Interviewer: The target is a putative pterin-4-alpha-carbinolamine dehydratase, with this sequence: MPQDAKLSAEEIAHALEPLPGWEVKAGKLHKEYRFPDFSRAMGFMVTSAFAIEAMNHHPEWCNVYNRVTVELISHDVGGITRRDVRLAAKLEETAQKML

The starting binder is this antibody Fv: VH: EVQLVQSGAEVKKPGASVKVSCKASGYTFTDDEVYWVRQAPGQGLEWIGEIYPEDGYTNFNEKFKSRATLTVDTSTSTAYLELSSLRSEDTAVYYCARRLLFKYWGQGTLVTVSS VL: DIQMTQSPSSLSASVGDRVTITCKASQNVNSAVAWFQQKPGKAPKGLIYSAKNLNSGVPSRFSGSGSGTDFTLTISSLQPEDFATYYCQQTRVRPVTFGQGTKVEIK

The two are predicted to dock like this:
Amino acid sequence: MPQDAKLSAEEIAHALEPLPGWEVKAGKLHKEYRFPDFSRAMGFMVTSAFAIEAMNHHPEWCNVYNRVTVELISHDVGGITRRDVRLAAKLEETAQKML
Amino acid sequence: EVQLVQSGAEVKKPGASVKVSCKASGYTFTDDEVYWVRQAPGQGLEWIGEIYPEDGYTNFNEKFKSRATLTVDTSTSTAYLELSSLRSEDTAVYYCARRLLFKYWGQGTLVTVSS
Amino acid sequence: DIQMTQSPSSLSASVGDRVTITCKASQNVNSAVAWFQQKPGKAPKGLIYSAKNLNSGVPSRFSGSGSGTDFTLTISSLQPEDFATYYCQQTRVRPVTFGQGTKVEIK
Repeated sequence: MPQDAKLSAEEIAHALEPLPGWEVKAGKLHKEYRFPDFSRAMGFMVTSAFAIEAMNHHPEWCNVYNRVTVELISHDVGGITRRDVRLAAKLEETAQKML
Repeated sequence: EVQLVQSGAEVKKPGASVKVSCKASGYTFTDDEVYWVRQAPGQGLEWIGEIYPEDGYTNFNEKFKSRATLTVDTSTSTAYLELSSLRSEDTAVYYCARRLLFKYWGQGTLVTVSS
Repeated sequence: DIQMTQSPSSLSASVGDRVTITCKASQNVNSAVAWFQQKPGKAPKGLIYSAKNLNSGVPSRFSGSGSGTDFTLTISSLQPEDFATYYCQQTRVRPVTFGQGTKVEIK
């Protein structure tokens, strides 16, 4: 895989325009999803795991009841890359099916 | 330097298909999605859809969804738009563009559909 | 779909004039608006992204403003090379939609 370049703050803001609720927080892409119930939150995480495995790019995330908090960063470059943005987009796609 | 170079002009009959290519250079092709936009003569811009080269995921304008196919060949850094069941109103210049900041566009490919 | 309505559809202006073009979205698009310049026979050129940010290489006489539904592109002192058609675009909600264009002509 080609090495991903670290994005500037302006490039990140532009990339997040179609991704509602995603922001930069403490140097990572960040969003908290709130689902109707625990089963849909878990379904979101399990379904997302397939895309995550295929990309070989893993979020820092946790689940509390009906909420899933997601943080994305590329540790090998010490910042946010296009892969983080792409994963955020895949998570949005999956979340729409569970909300 | 970032470049998007498109295939040459095409003349097609109604009912045919056309496949427009867009070869990218100067950046890592899998890092950014490719937009497809068209412009009929004397008209404004119309978004056709987008593709993520890394995994081939697409989003389409519903108007084109049944007739348009977006693909990529990552080994040649090339994106493709195929439009089938062509009609005279599909006569337009077709552009590819890189999503990031919308700074880089292909030169355009004129597709003429005439009987 | 979010409709983007530009005003005016055309205008005539002289070199040195201040030109203002507006774009209204039918729904809130936050700041997810870009502005493009297009000359005849050429691909669009991205001027402004995220409502107010200039792309690199774009002259500082171009500026963008607005959020929500109302957006403005301003050319502070029109130059001969600025006679072109200008389009706004929203990218918050798919499908991506463009304004109908504003043709800026020499007076």

Where do they meet?

Designer: Mainly at a helical stretch carrying E10, E11, H14 and E17, and another carrying R82, R83, R86, K90 and E93. Heavy and light chain residues take H: and L:, target residues have no prefix, and numbering is sequential along each chain. Every structure and effect here is a model's prediction, plausible but untested by experiment.

Interviewer: With the starting design as the baseline, what do H:E54R and H:Y57M do together?

Designer: Predicted binding is weaker. In CDR-H2, H:E54 forms a salt bridge with R83, while H:Y57 lies against R86 and hydrogen-bonds to E93. The mutant has no reliable pose. Arginine may be repelled by R83, and methionine lacks tyrosine's hydroxyl, but the two effects can't be separated.

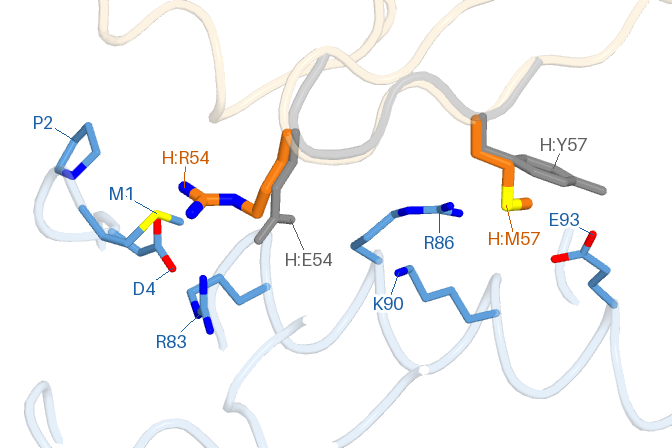
H:E54R and H:Y57M overlaid on the baseline pose near R83, R86 and E93, with old side chains gray, new ones orange and target residues blue. In every panel, a dashed line is a polar contact in that particular model; the text counts only contacts that most of the models share.

Interviewer: What about L:S50N, in CDR-L2?

Designer: Predicted affinity is much lower. The serine hydrogen-bonds to E17, and with asparagine the model can't place the binder confidently. Asparagine can also donate hydrogen bonds, so its extra size or different geometry may be the trouble.

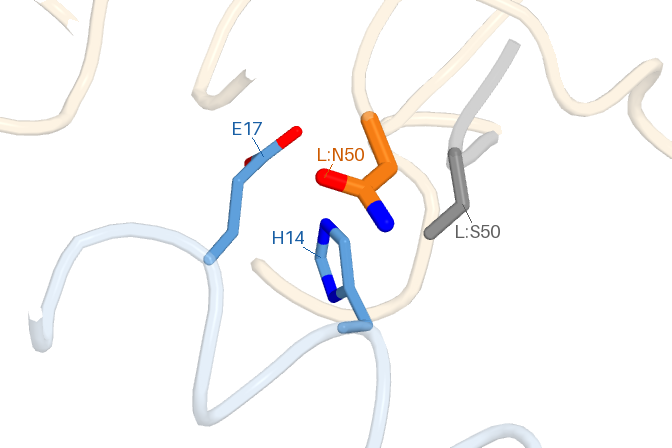
L:S50N with target residues H14 and E17.

Interviewer: And H:L101M, in CDR-H3?

Designer: It gives weaker predicted binding. The leucine rests against E11 and H14, and its backbone hydrogen-bonds to H14. Methionine is similarly hydrophobic, but the mutant's pose is uncertain, and the contacts don't explain the loss.

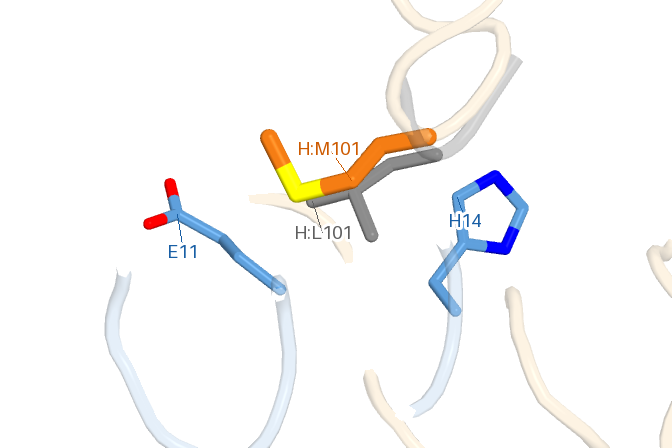
H:L101M with target residues E11 and H14.

Interviewer: Suppose H:L101M is paired with L:R94G.

Designer: Predicted affinity is again lower than the baseline's. L:R94, in CDR-L3, only grazes P18, so glycine removes little direct contact. No dependable pose emerges, and since methionine alone also loses ground, the glycine's part is unclear.

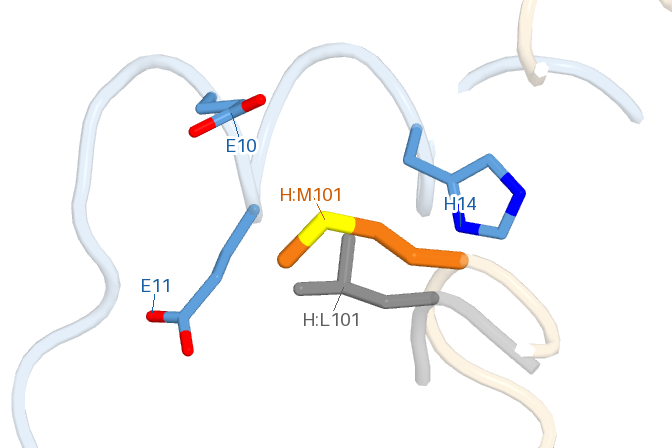
H:L101M, from the paired mutant, with E10, E11 and H14.

Interviewer: How does H:R99G fare?

Designer: Far weaker binding is predicted. This CDR-H3 arginine hydrogen-bonds to H14, including its backbone. Glycine removes the side chain and may loosen the loop, which could be why the binder finds no settled position.

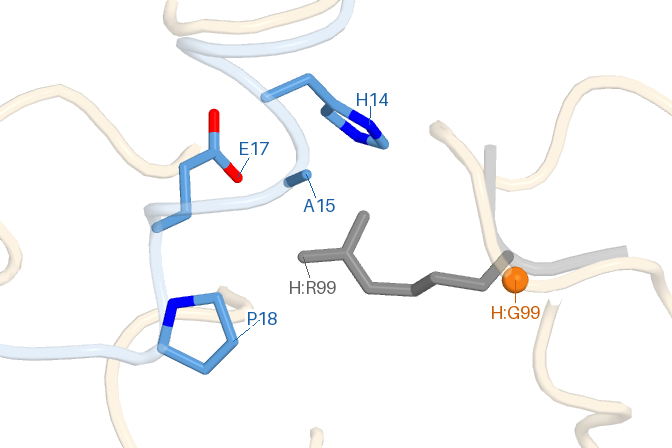
H:R99G overlaid on the baseline pose, with H14, A15, E17 and P18.

Interviewer: What happens with H:F102H, further along that loop?

Designer: The mutant has much lower predicted affinity and no trustworthy pose. Phenylalanine sits against H14. Histidine's smaller, more polar ring perhaps gives up that packing without gaining another partner.

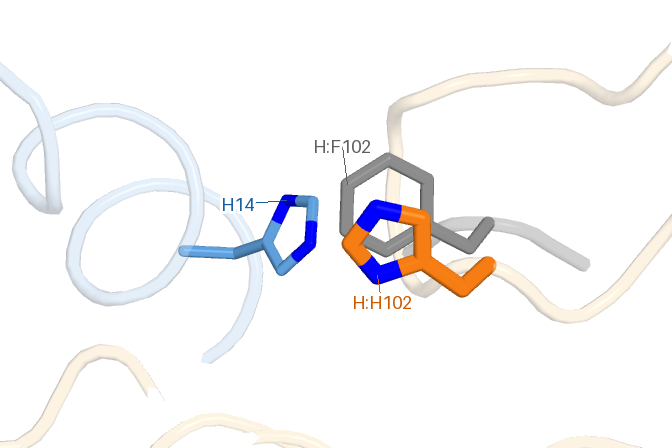
H:F102H beside target residue H14.

Interviewer: And H:F102S with L:V93E?

Designer: Predicted binding is much weaker here too. Serine removes the ring beside H14, while L:V93, in CDR-L3, has no consistent target contact to lose. The new glutamate could still matter, and with the pose unresolved, neither edit can be singled out.

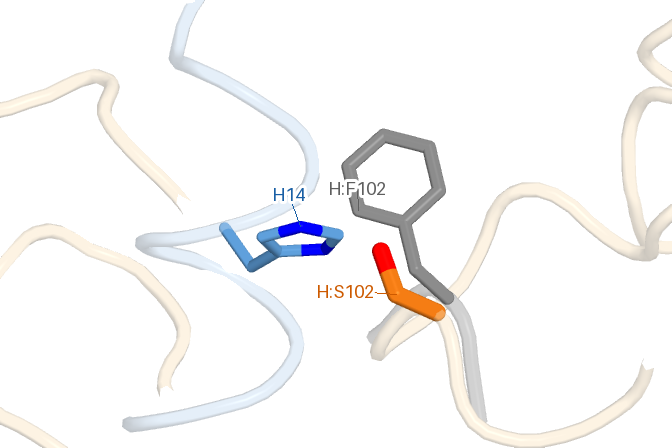
H:F102S overlaid on the baseline pose beside H14.

Interviewer: What comes of H:Y57R together with H:L101H?

Designer: Predicted affinity is far lower. The edits replace the tyrosine touching R86 and E93 and the leucine touching E11 and H14. A positive charge near R86 and a polar ring at a hydrophobic contact are both plausible costs, though no convincing pose confirms either. The starting design remains the baseline.

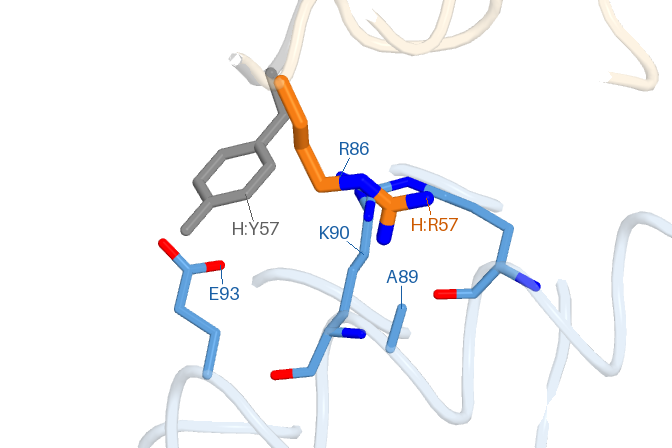
H:Y57R overlaid on the baseline pose, with R86, A89, K90 and E93.

Interviewer: How about H:D31S with H:Y57E?

Designer: Predicted binding is stronger, and both edits enter the baseline. H:D31, in CDR-H1, touches R82 and bonds to it through the backbone, but sits near the like-charged D4. Serine removes that charge and touches A5. H:E57 trades the tyrosine's contacts for salt bridges with R86 and K90.

Elsewhere, H:T28 gains a hydrogen bond to D4 and H:E33 a salt bridge with R82. Against that, H:D55 loses K90, and H:R99 loses its bond to the H14 backbone and ends up near the positive R82. Better charge matching is a likely reason for the gain, but neither edit is tested alone.

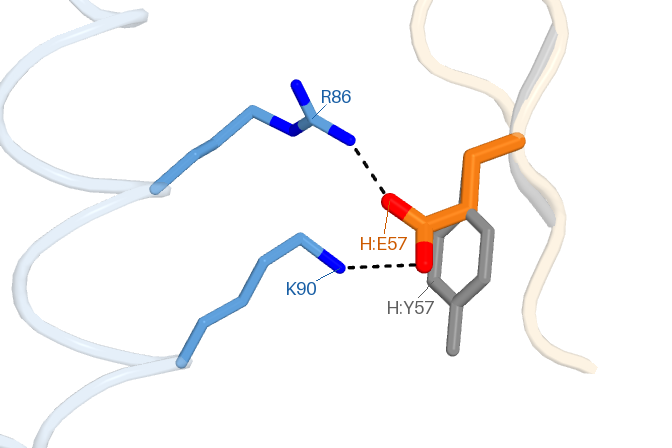
H:Y57E with R86 and K90, the old binder overlaid on the new pose.

Interviewer: From that baseline, what does L:T91K do?

Designer: Predicted affinity is essentially unchanged, so the edit isn't kept. This CDR-L3 threonine now only brushes E17 and P18. Lysine forms a salt bridge with E17, and both touches and hydrogen-bonds to H14. Meanwhile, a hydrogen bond to E10 passes from L:Y49 to the backbone of L:S56. The added contacts bring no net benefit, perhaps because confining a flexible, charged side chain has its own cost.

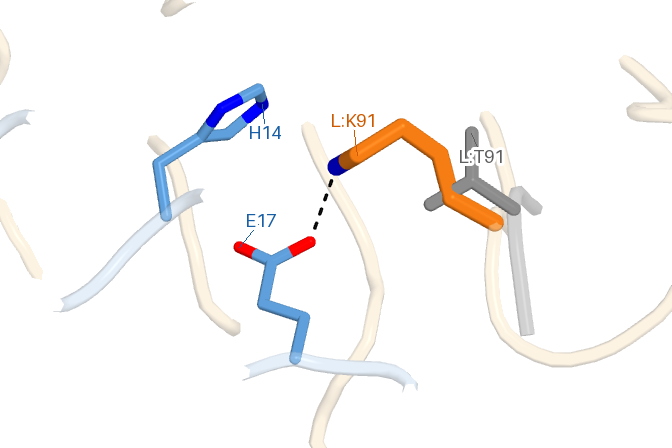
L:T91K with target residues H14 and E17.

Interviewer: And L:A32H combined with L:S56E?

Designer: The prediction is much weaker binding. L:A32, in CDR-L1, fits against E17, and L:S56, in CDR-L2, lightly touches E10. Histidine may crowd the first spot and glutamate may repel E10, but the mutant can't be placed well enough to tell.

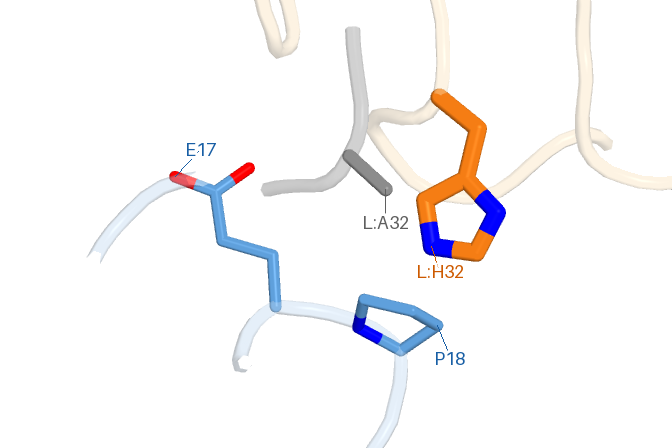
L:A32H with target residues E17 and P18.

Interviewer: What follows from H:Y52T and H:L100K?

Designer: Much lower predicted affinity, with no clear pose. H:Y52, in CDR-H2, lies against R82 and R86, and H:L100, in CDR-H3, against E11. Threonine lacks the ring's broad surface, and lysine puts a charge where leucine provides packing. Either could be responsible.

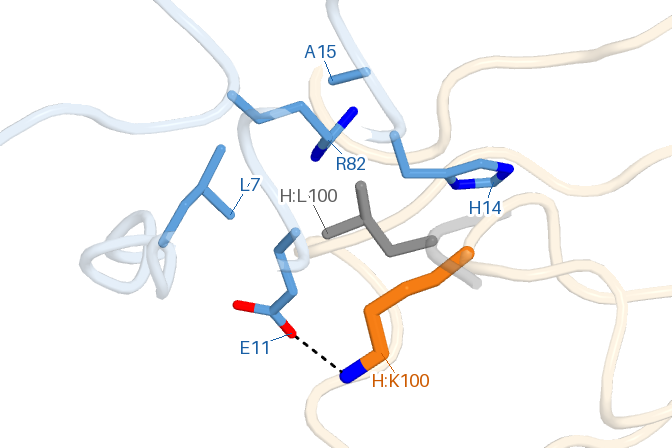
H:L100K with L7, E11, H14, A15 and R82.

Interviewer: Does H:T28L, in CDR-H1, make a difference?

Designer: Predicted binding is about the same, and the baseline stands. Threonine touches P2 and hydrogen-bonds to D4. Leucine gives up that bonding but nestles against P2 and A5, apparently an even trade of polar for hydrophobic contact.

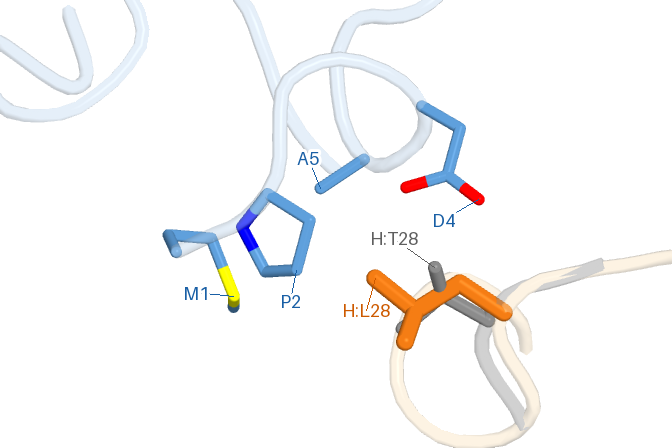
H:T28L with M1, P2, D4 and A5.

Interviewer: What does H:L101M do on the present baseline?

Designer: Predicted affinity is higher, and the edit is carried forward. Methionine touches E10, E11 and H14, just as leucine does here, and the backbone hydrogen bond to H14 is lost, so the contacts don't account for the gain. The same edit weakens predicted binding in the starting design. Possibly H:D31S and H:Y57E seat the binder in a way that suits the more flexible side chain.

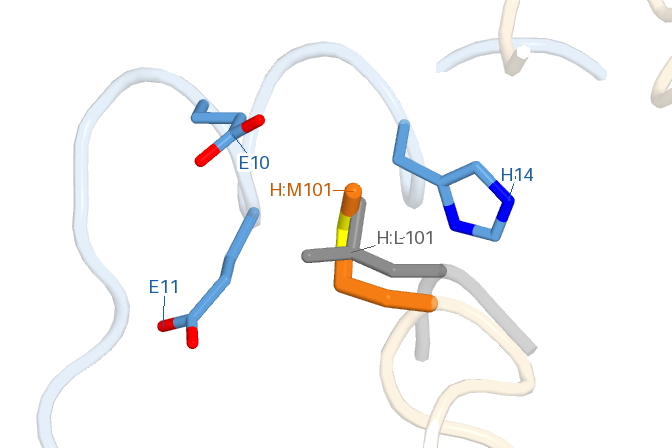
H:L101M on the updated baseline, with E10, E11 and H14.

Interviewer: And H:F102R?

Designer: It makes predicted binding stronger and joins the baseline. Arginine exchanges the ring's contact with H14 for a salt bridge with E17, and the pose shifts. H:L100 picks up A15 and L:N30 picks up P20, while H:T28 loses its bonds to D4, H:S31 leaves A5, and H:E54 comes near the like-charged D4. Arginine probably offers a reach and charge that histidine and serine lack, although those are tried on the starting design.

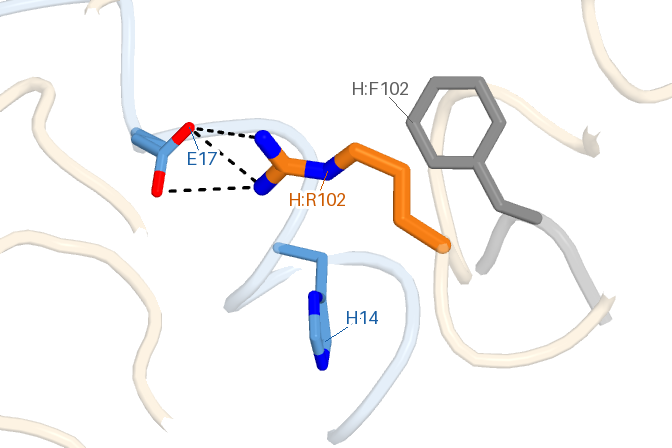
H:F102R with target residues H14 and E17.

Interviewer: Which design comes out best overall?

Designer: The one carrying H:D31S, H:Y57E, H:L101M and H:F102R. Its predicted affinity is far higher than the starting design's, with moderate confidence in the modelled interface.

Its sequence is: VH: EVQLVQSGAEVKKPGASVKVSCKASGYTFTSDEVYWVRQAPGQGLEWIGEIYPEDGETNFNEKFKSRATLTVDTSTSTAYLELSSLRSEDTAVYYCARRLMRKYWGQGTLVTVSS VL: DIQMTQSPSSLSASVGDRVTITCKASQNVNSAVAWFQQKPGKAPKGLIYSAKNLNSGVPSRFSGSGSGTDFTLTISSLQPEDFATYYCQQTRVRPVTFGQGTKVEIK

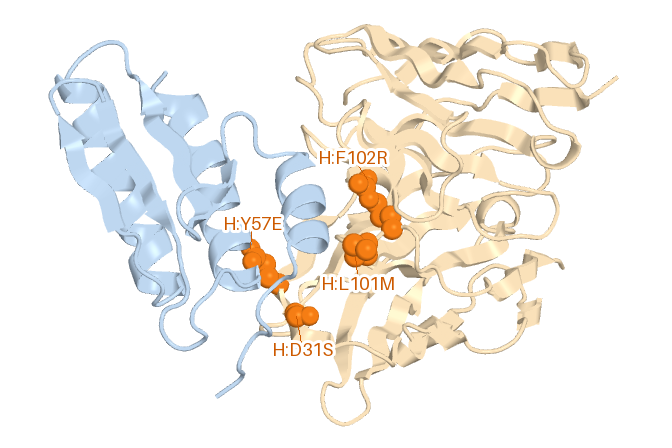
The whole final complex, with the target pale blue, the binder pale orange and side chains that differ from the start as orange spheres.

Interviewer: So what does this target want from a binder?

Designer: The predictions favor matching charges across two patches. Acidic H:E33, H:D55 and H:E57 meet the basic R82, R86 and K90, with aromatic H:Y52 against R86. Basic H:R98 and H:R102 meet E11 and E17, and L:R92 and L:R94 add salt bridges with E92 and E93. Around H14, the model favors hydrophobic H:L100 and H:M101, the methionine only once the other heavy chain edits at 31 and 57 are present. Beside E17, it favors small L:S50 and L:A32.

The clearest things to avoid are asparagine at L:50, glycine at H:99 and histidine at H:102. Paired edits also suggest, less firmly, avoiding positive charge in CDR-H2 and negative charge facing D4 or E10. Extra contacts alone don't ensure stronger predicted binding, and an edit is worth judging afresh when the baseline changes.